# Design review: a minibinder for Sulfuricurvum cytochrome c

The target is cytochrome c from Sulfuricurvum.

Target sequence: MKKALASLALGVFLAGSLNAAEKADPRLELMKEMRTMMDAMEQIQRGGLYSSGDEMKQGVKKLQGTLKSLESEDVKAILPKDQVYAYKFAQKTAHMLRLYSDDLIASVEAGRMDNALDDYTQLLKQCMSCHIRIRNW

Starting binder sequence: MSKEELMEELWELQKRETKYFFDLLDELSEKGGSSPEAEEFIMDSWARFTRYMFDLFKEIQKS

Co-folded model of the target and the binder:
Amino acid sequence: MKKALASLALGVFLAGSLNAAEKADPRLELMKEMRTMMDAMEQIQRGGLYSSGDEMKQGVKKLQGTLKSLESEDVKAILPKDQVYAYKFAQKTAHMLRLYSDDLIASVEAGRMDNALDDYTQLLKQCMSCHIRIRNW
Amino acid sequence: MSKEELMEELWELQKRETKYFFDLLDELSEKGGSSPEAEEFIMDSWARFTRYMFDLFKEIQKS
Repeated sequence: MKKALASLALGVFLAGSLNAAEKADPRLELMKEMRTMMDAMEQIQRGGLYSSGDEMKQGVKKLQGTLKSLESEDVKAILPKDQVYAYKFAQKTAHMLRLYSDDLIASVEAGRMDNALDDYTQLLKQCMSCHIRIRNW
Repeated sequence: MSKEELMEELWELQKRETKYFFDLLDELSEKGGSSPEAEEFIMDSWARFTRYMFDLFKEIQKS
């Protein structure tokens, strides 16, 4: 009478855990990458305001580390199936983020902080535009 | 208030305004009032505010 209850609880827990993990992985991973992107954008912005090129470059490297998720086919798994263009837009956005952030690093290293601010503005405009479109989907 | 404390208060303002512009774009899109022109106006308004803050930080650091 002392062991049967423990066995039933264990079996139910294991089955539930497997199903939850399988369903959540691609969407959970994207949400973590989005939070990291927001932190990176904040770091770049602060670096620009404080005239700290090192802080801006650290933020750019953090941002660039998140772009693999947006560039991968795993994005298809989290988008509505009837919206193929949403997948292509996410990949285009990741490409544009990489281009502007590369130029931002070059501008910082050249001591051209006004150009770096322009690059940051383009980065955030890409984020805002993508944010609107993905939320509608 | 020290120069550093002032800049930190202005940094907090910059963060709040950036969130405000993001939230405004979201609300506009959800309520069906969105257009390319309205979105561009909001993003340009944020960019102008941010340029002003950048110039203000430079002036504070000079003083």

All structures and binding outcomes here are predictions from computed target–binder complexes, not measurements.

## Binder helix 1 and the target's Lys125

Round 1 changes binder Trp11 to His. The tryptophan lies against the target's Glu42, Gln45, Arg46 and Leu49. On this prediction, the substitution would make binding much weaker. No reliable pose emerges, probably because the smaller, more polar ring cannot cover the same surface. Only predicted gains are carried forward, so the starting sequence remains the best design so far.

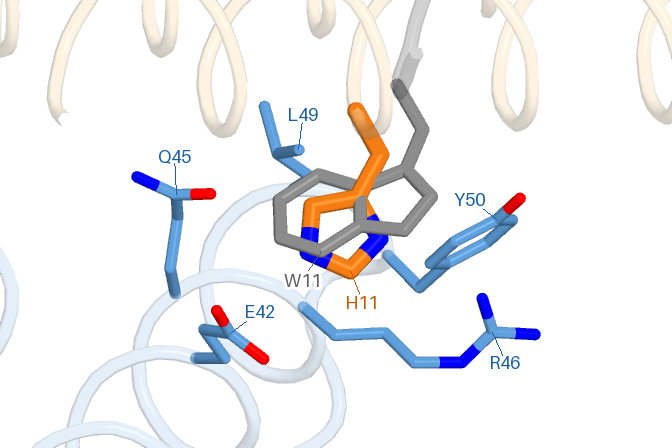
Trp11 to His near target Glu42, Gln45, Arg46, Leu49 and Tyr50, with the old side chain gray, the new one orange and target residues blue. Only one of the repeated predictions is pictured each time, with dashes for its possible hydrogen bonds; the text counts only contacts that most of the models share.

Round 2 changes binder Ser29, which grazes the target's Ile132, to Tyr. The substitution is predicted to be binding-neutral. The ring rests on Ile132, but binder Trp46 loses the target's Met128, which may offset the added contact.

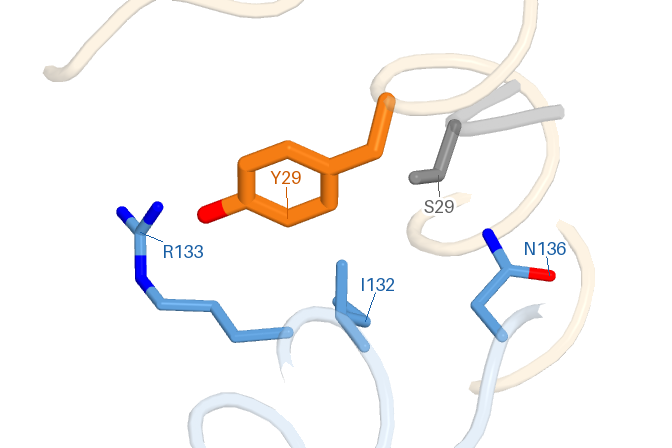
Ser29 to Tyr near target Ile132, Arg133 and Asn136.

Round 3 changes binder Asp44, the salt-bridge partner of the target's Lys125, to Ser. In the model, this leaves binding essentially unchanged. Serine makes no lasting target contact, so the bridge appears dispensable.

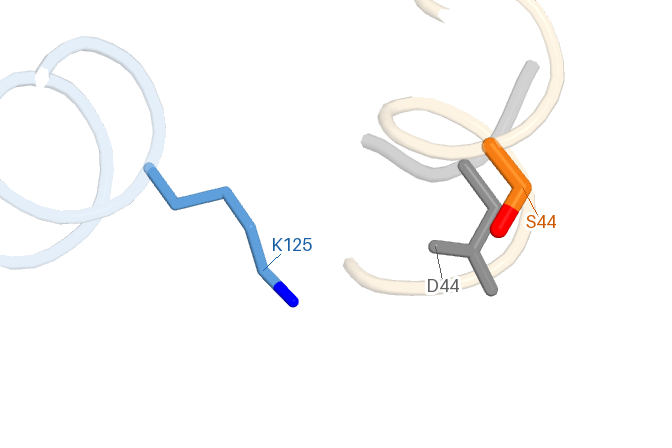
Asp44 to Ser near target Lys125.

Round 4 changes binder Met7, which leans on the target's Tyr50, to Asp. Predicted affinity falls sharply. The variant has no dependable pose, and a short carboxylate is probably a poor substitute for a long chain lying against an aromatic ring.

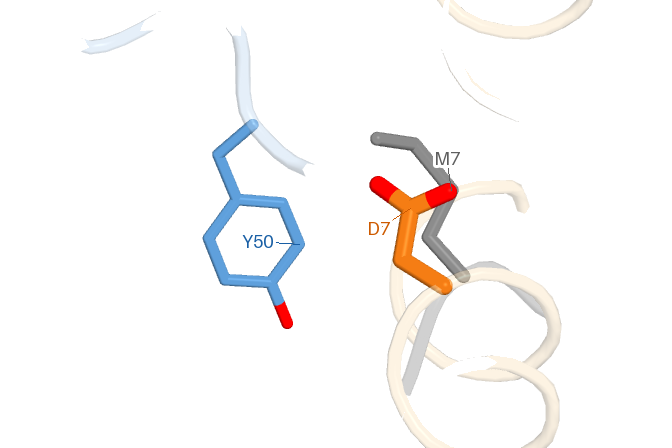
Met7 to Asp near target Tyr50.

## Binder helix 2 at the target's Leu49

Round 5 changes binder Phe54 to Tyr. The phenylalanine touches the target's Gly48, Leu49, Met113 and Leu117. One would expect the variant to bind more tightly than the best design so far, and Tyr54 is carried forward.

The new ring keeps Leu49 and Leu117. Binder Thr18 replaces Gln14 as the hydrogen-bond partner of the target's Gln45, and binder Asp26 gains a backbone hydrogen bond with the target's Arg135. Binder Lys58 loses its salt bridge to the target's Asp114. The hydroxyl has no evident partner, so the benefit may come from a small shift in how the binder sits.

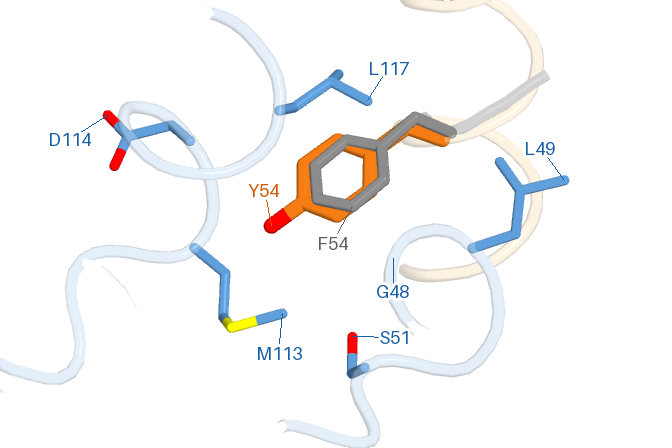
Phe54 to Tyr near target Gly48, Leu49, Ser51, Met113, Asp114 and Leu117.

Round 6 changes binder Phe57, which sits against the target's Leu49 and Tyr50, to Tyr. On this prediction, binding would be much weaker. The complex no longer settles into a credible pose, perhaps because the hydroxyl finds neither room nor a polar partner.

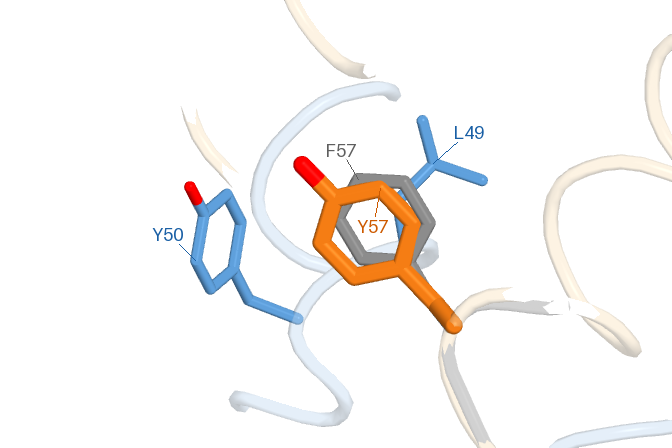
Phe57 to Tyr near target Leu49 and Tyr50, with the variant laid onto the earlier design's pose.

Round 7 changes binder Met53, another neighbor of the target's Leu49, to Leu. The substitution is a large predicted loss for binding. Leucine still reaches Leu49, but binder Gln14, Lys15 and Thr18 lose their respective contacts with the target's Leu49, Glu42 and Gln45. The branched side chain may disturb the seating of helix 1.

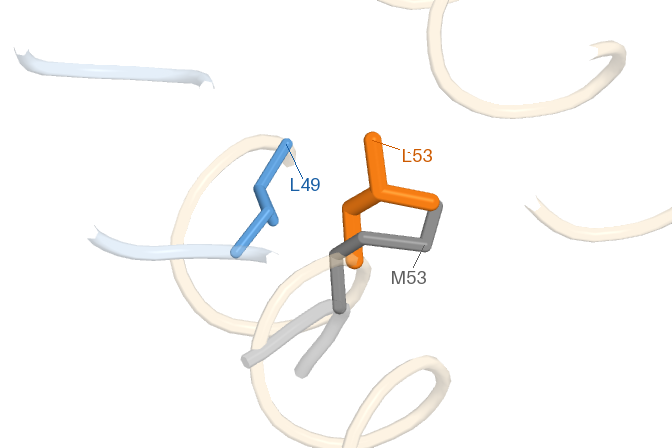
Met53 to Leu near target Leu49.

## The target's Tyr120 to Ile132 stretch and Tyr50

Round 8 changes binder Glu39, which rests against the target's Ile132, to Ala. This weakens modeled binding. Alanine only brushes Ile132, and although binder Leu25 picks up that residue, the position seems to need more than a methyl group.

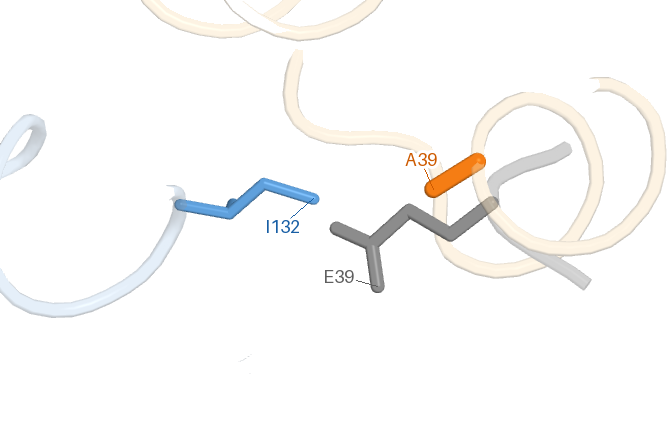
Glu39 to Ala near target Ile132.

Round 9 changes binder Met7, still against the target's Tyr50, to Ile. Predicted affinity drops steeply, with no trustworthy pose. Hydrophobicity alone seems insufficient: isoleucine is shorter and branches near the backbone, so it may lack the necessary reach and flexibility.

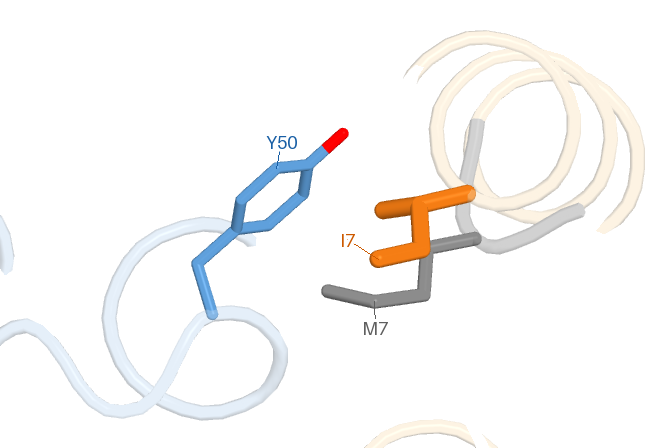
Met7 to Ile near target Tyr50.

Round 10 changes binder Trp46 to His. The tryptophan spans the target's Tyr120, Thr121, Leu124 and Met128. One would expect this variant to bind more tightly than the best design so far, and His46 is carried forward alongside Tyr54.

Histidine keeps only Leu124, but binder Phe21 now reaches that leucine too. Binder Leu25 meets the target's His131, and binder Ser29 hydrogen-bonds to the backbone of that histidine. Some contacts disappear, including that of binder Phe22 with the target's Met128. Removing bulk plausibly lets helix 1 settle more favorably against the target.

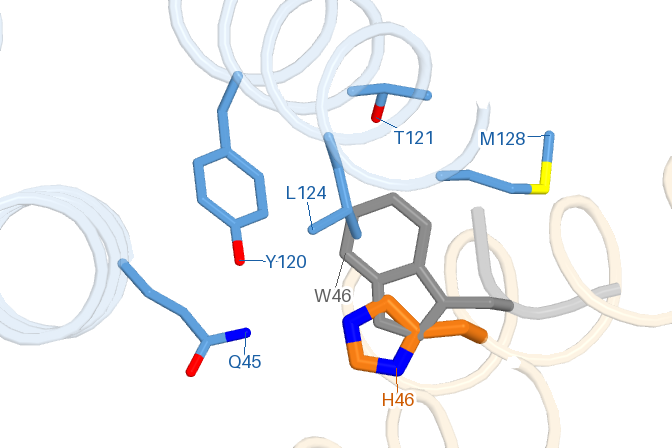
Trp46 to His near target Gln45, Tyr120, Thr121, Leu124 and Met128.

Round 11 changes binder Phe22 to His. The phenyl ring nestles among the target's Met38, Leu124, Cys127 and His131. On this prediction, the substitution would make binding weaker. Histidine trades those neighbors for Met128, and binder Leu25 and Ser29 lose hold of His131. This largely nonpolar site probably prefers a larger, less polar ring.

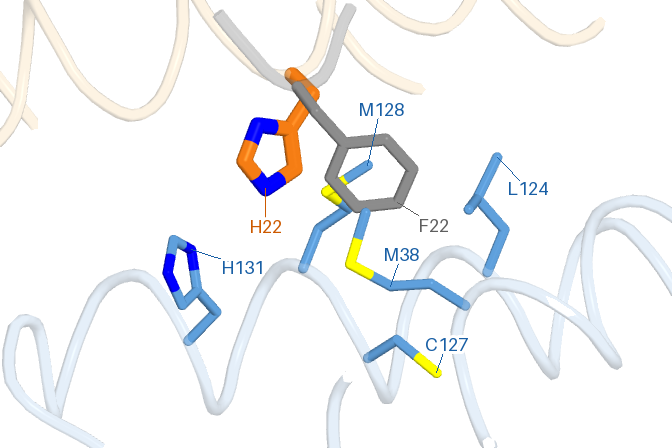
Phe22 to His near target Met38, Leu124, Cys127, Met128 and His131.

## The interface rim and the helix 1 aromatics

Round 12 changes binder Glu4, which has no persistent target contact, to Asp. The substitution is computed to be binding-neutral. Aspartate also stays clear of the target, which likely explains the tolerance.

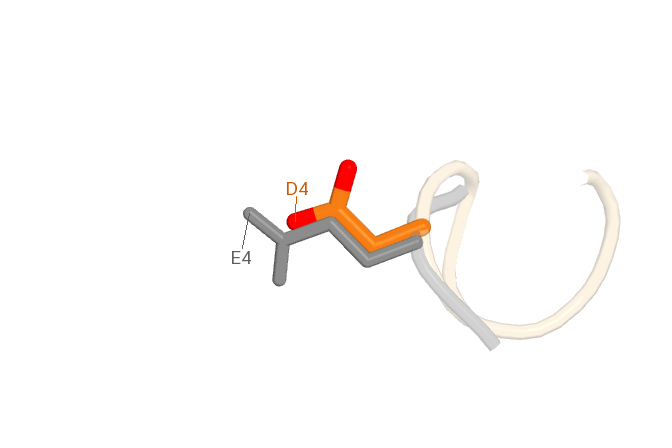
Glu4 to Asp, with no target residue close enough to be drawn.

Round 13 changes binder Lys58, now only skimming the target's Ser51, to Met. This leaves predicted binding about the same. Methionine makes the same marginal contact, and with the Asp114 salt bridge already gone, the charge probably contributes little.

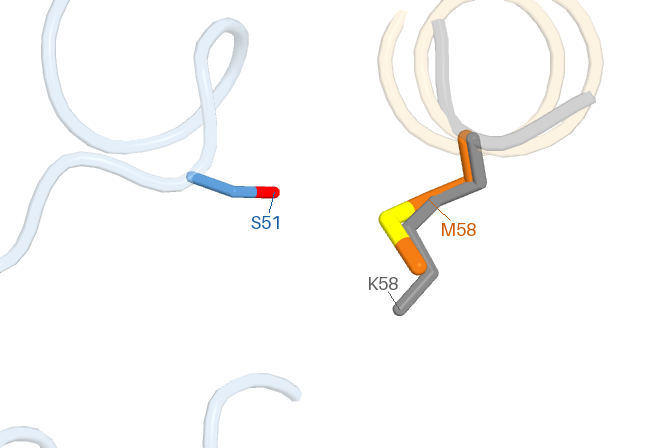
Lys58 to Met near target Ser51.

Round 14 changes binder Phe22, still among the target's Met38, Leu124, Cys127 and His131, to Tyr. Modeled affinity stays roughly as it is. Tyrosine keeps Met38 and Leu124, although it and binder Leu25 and Asp26 lose His131. Since histidine at position 22 fares worse, a six-membered ring against Met38 and Leu124 may be what matters.

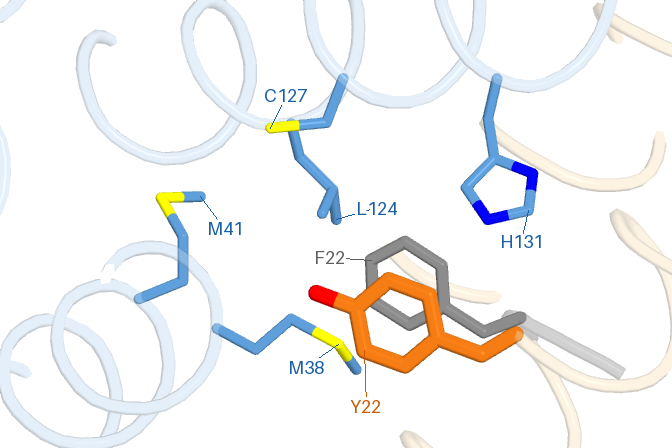
Phe22 to Tyr near target Met38, Met41, Leu124, Cys127 and His131.

Round 15 changes binder Phe21, which touches the target's Leu124, to Tyr. One would expect binding about as tight as that of the best design so far. Tyrosine gives up Leu124 and just grazes Met128. New salt bridges, from binder Asp26 and Asp44 to the target's Arg135 and Lys125 respectively, may compensate.

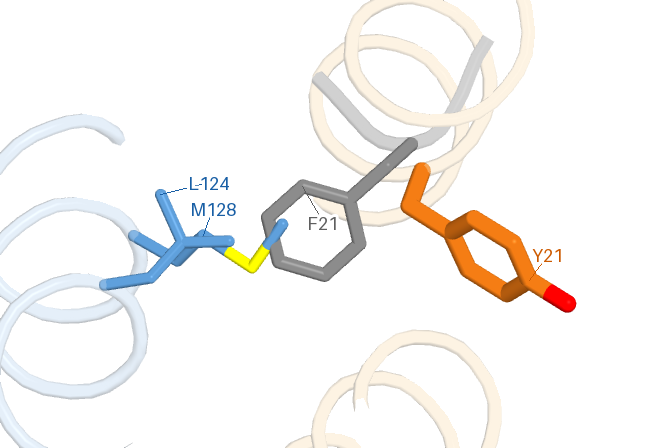
Phe21 to Tyr near target Leu124 and Met128.

Round 16 changes binder Met7, the partner of the target's Tyr50, to Lys. On this prediction, binding would be little different. Lysine stays against Tyr50, and binder Trp11 joins it there. Unlike aspartate and isoleucine, lysine shares methionine's long, unbranched shape, which suggests that reach matters most, though those two are tested on earlier designs.

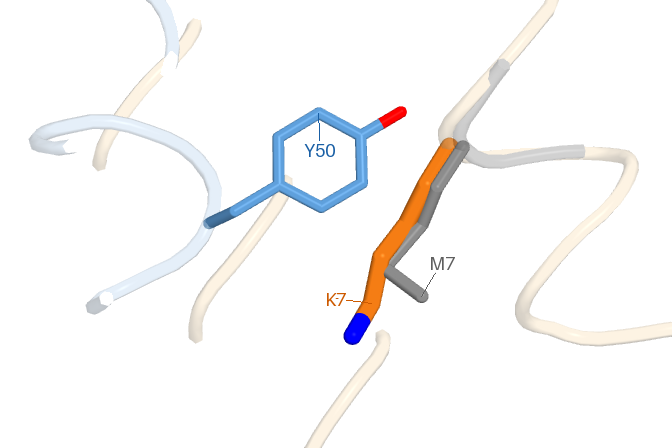
Met7 to Lys near target Tyr50.

Round 17 changes binder Glu39 to His. The glutamate now touches the target's Met128 and Ile132 and forms a salt bridge with Arg133. The substitution is predicted to be binding-neutral. Histidine keeps both nonpolar contacts without the bridge. Taken with the alanine result, this suggests that size counts for more than charge here.

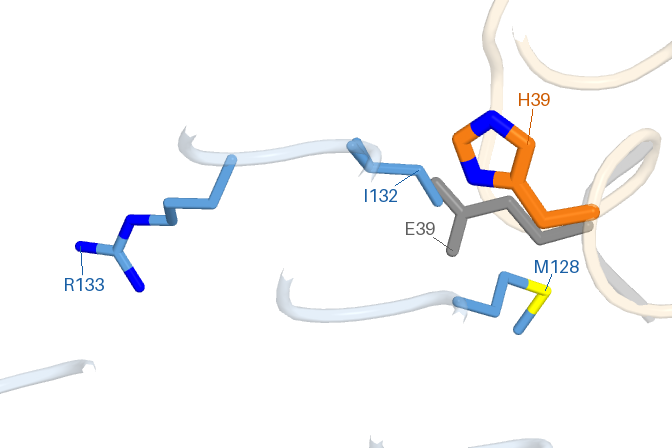
Glu39 to His near target Met128, Ile132 and Arg133.

## What the target wants

The best design overall carries Phe54 to Tyr and Trp46 to His. It has a confidently modeled interface and is predicted to bind much more strongly than the starting design.

Final binder sequence: MSKEELMEELWELQKRETKYFFDLLDELSEKGGSSPEAEEFIMDSHARFTRYMYDLFKEIQKS

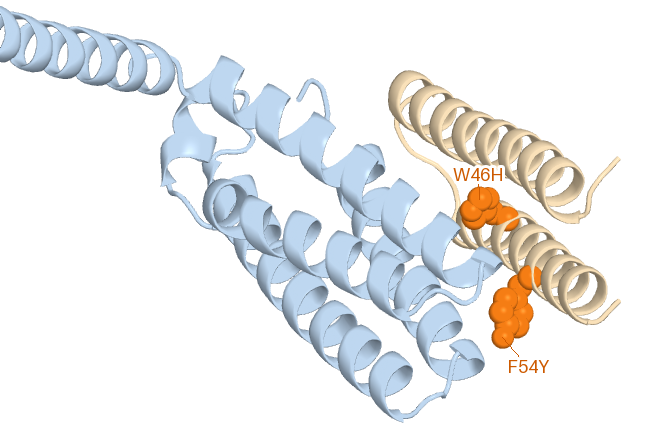
The final complex, with the target pale blue, the binder pale orange and the side chains that differ from the start as orange spheres.

The predictions favor close coverage of two target patches. Around the target's Leu49 and Tyr50, the binder does best with a large aromatic at Trp11, a long unbranched chain at position 7, methionine at 53, phenylalanine at 57 and tyrosine at 54. Binder Glu8, Thr18 and Gln61 add polar contacts there, though none is tested directly.

Along the target's Leu124 to Ile132 stretch, the predictions favor phenylalanine or tyrosine at binder position 22, histidine over tryptophan at 46, and enough side chain at 39 to reach the target's Ile132. Binder positions 4, 21, 29, 44 and 58 tolerate the substitutions tried, and the salt bridges from 39 and 44 appear optional.

The models argue against histidine at binder positions 11 or 22, alanine at 39, short or branched residues at 7, leucine at 53 and a hydroxyl on the ring at 57. The largest predicted losses all surround the target's Leu49 and Tyr50, where even a conservative substitution can be costly.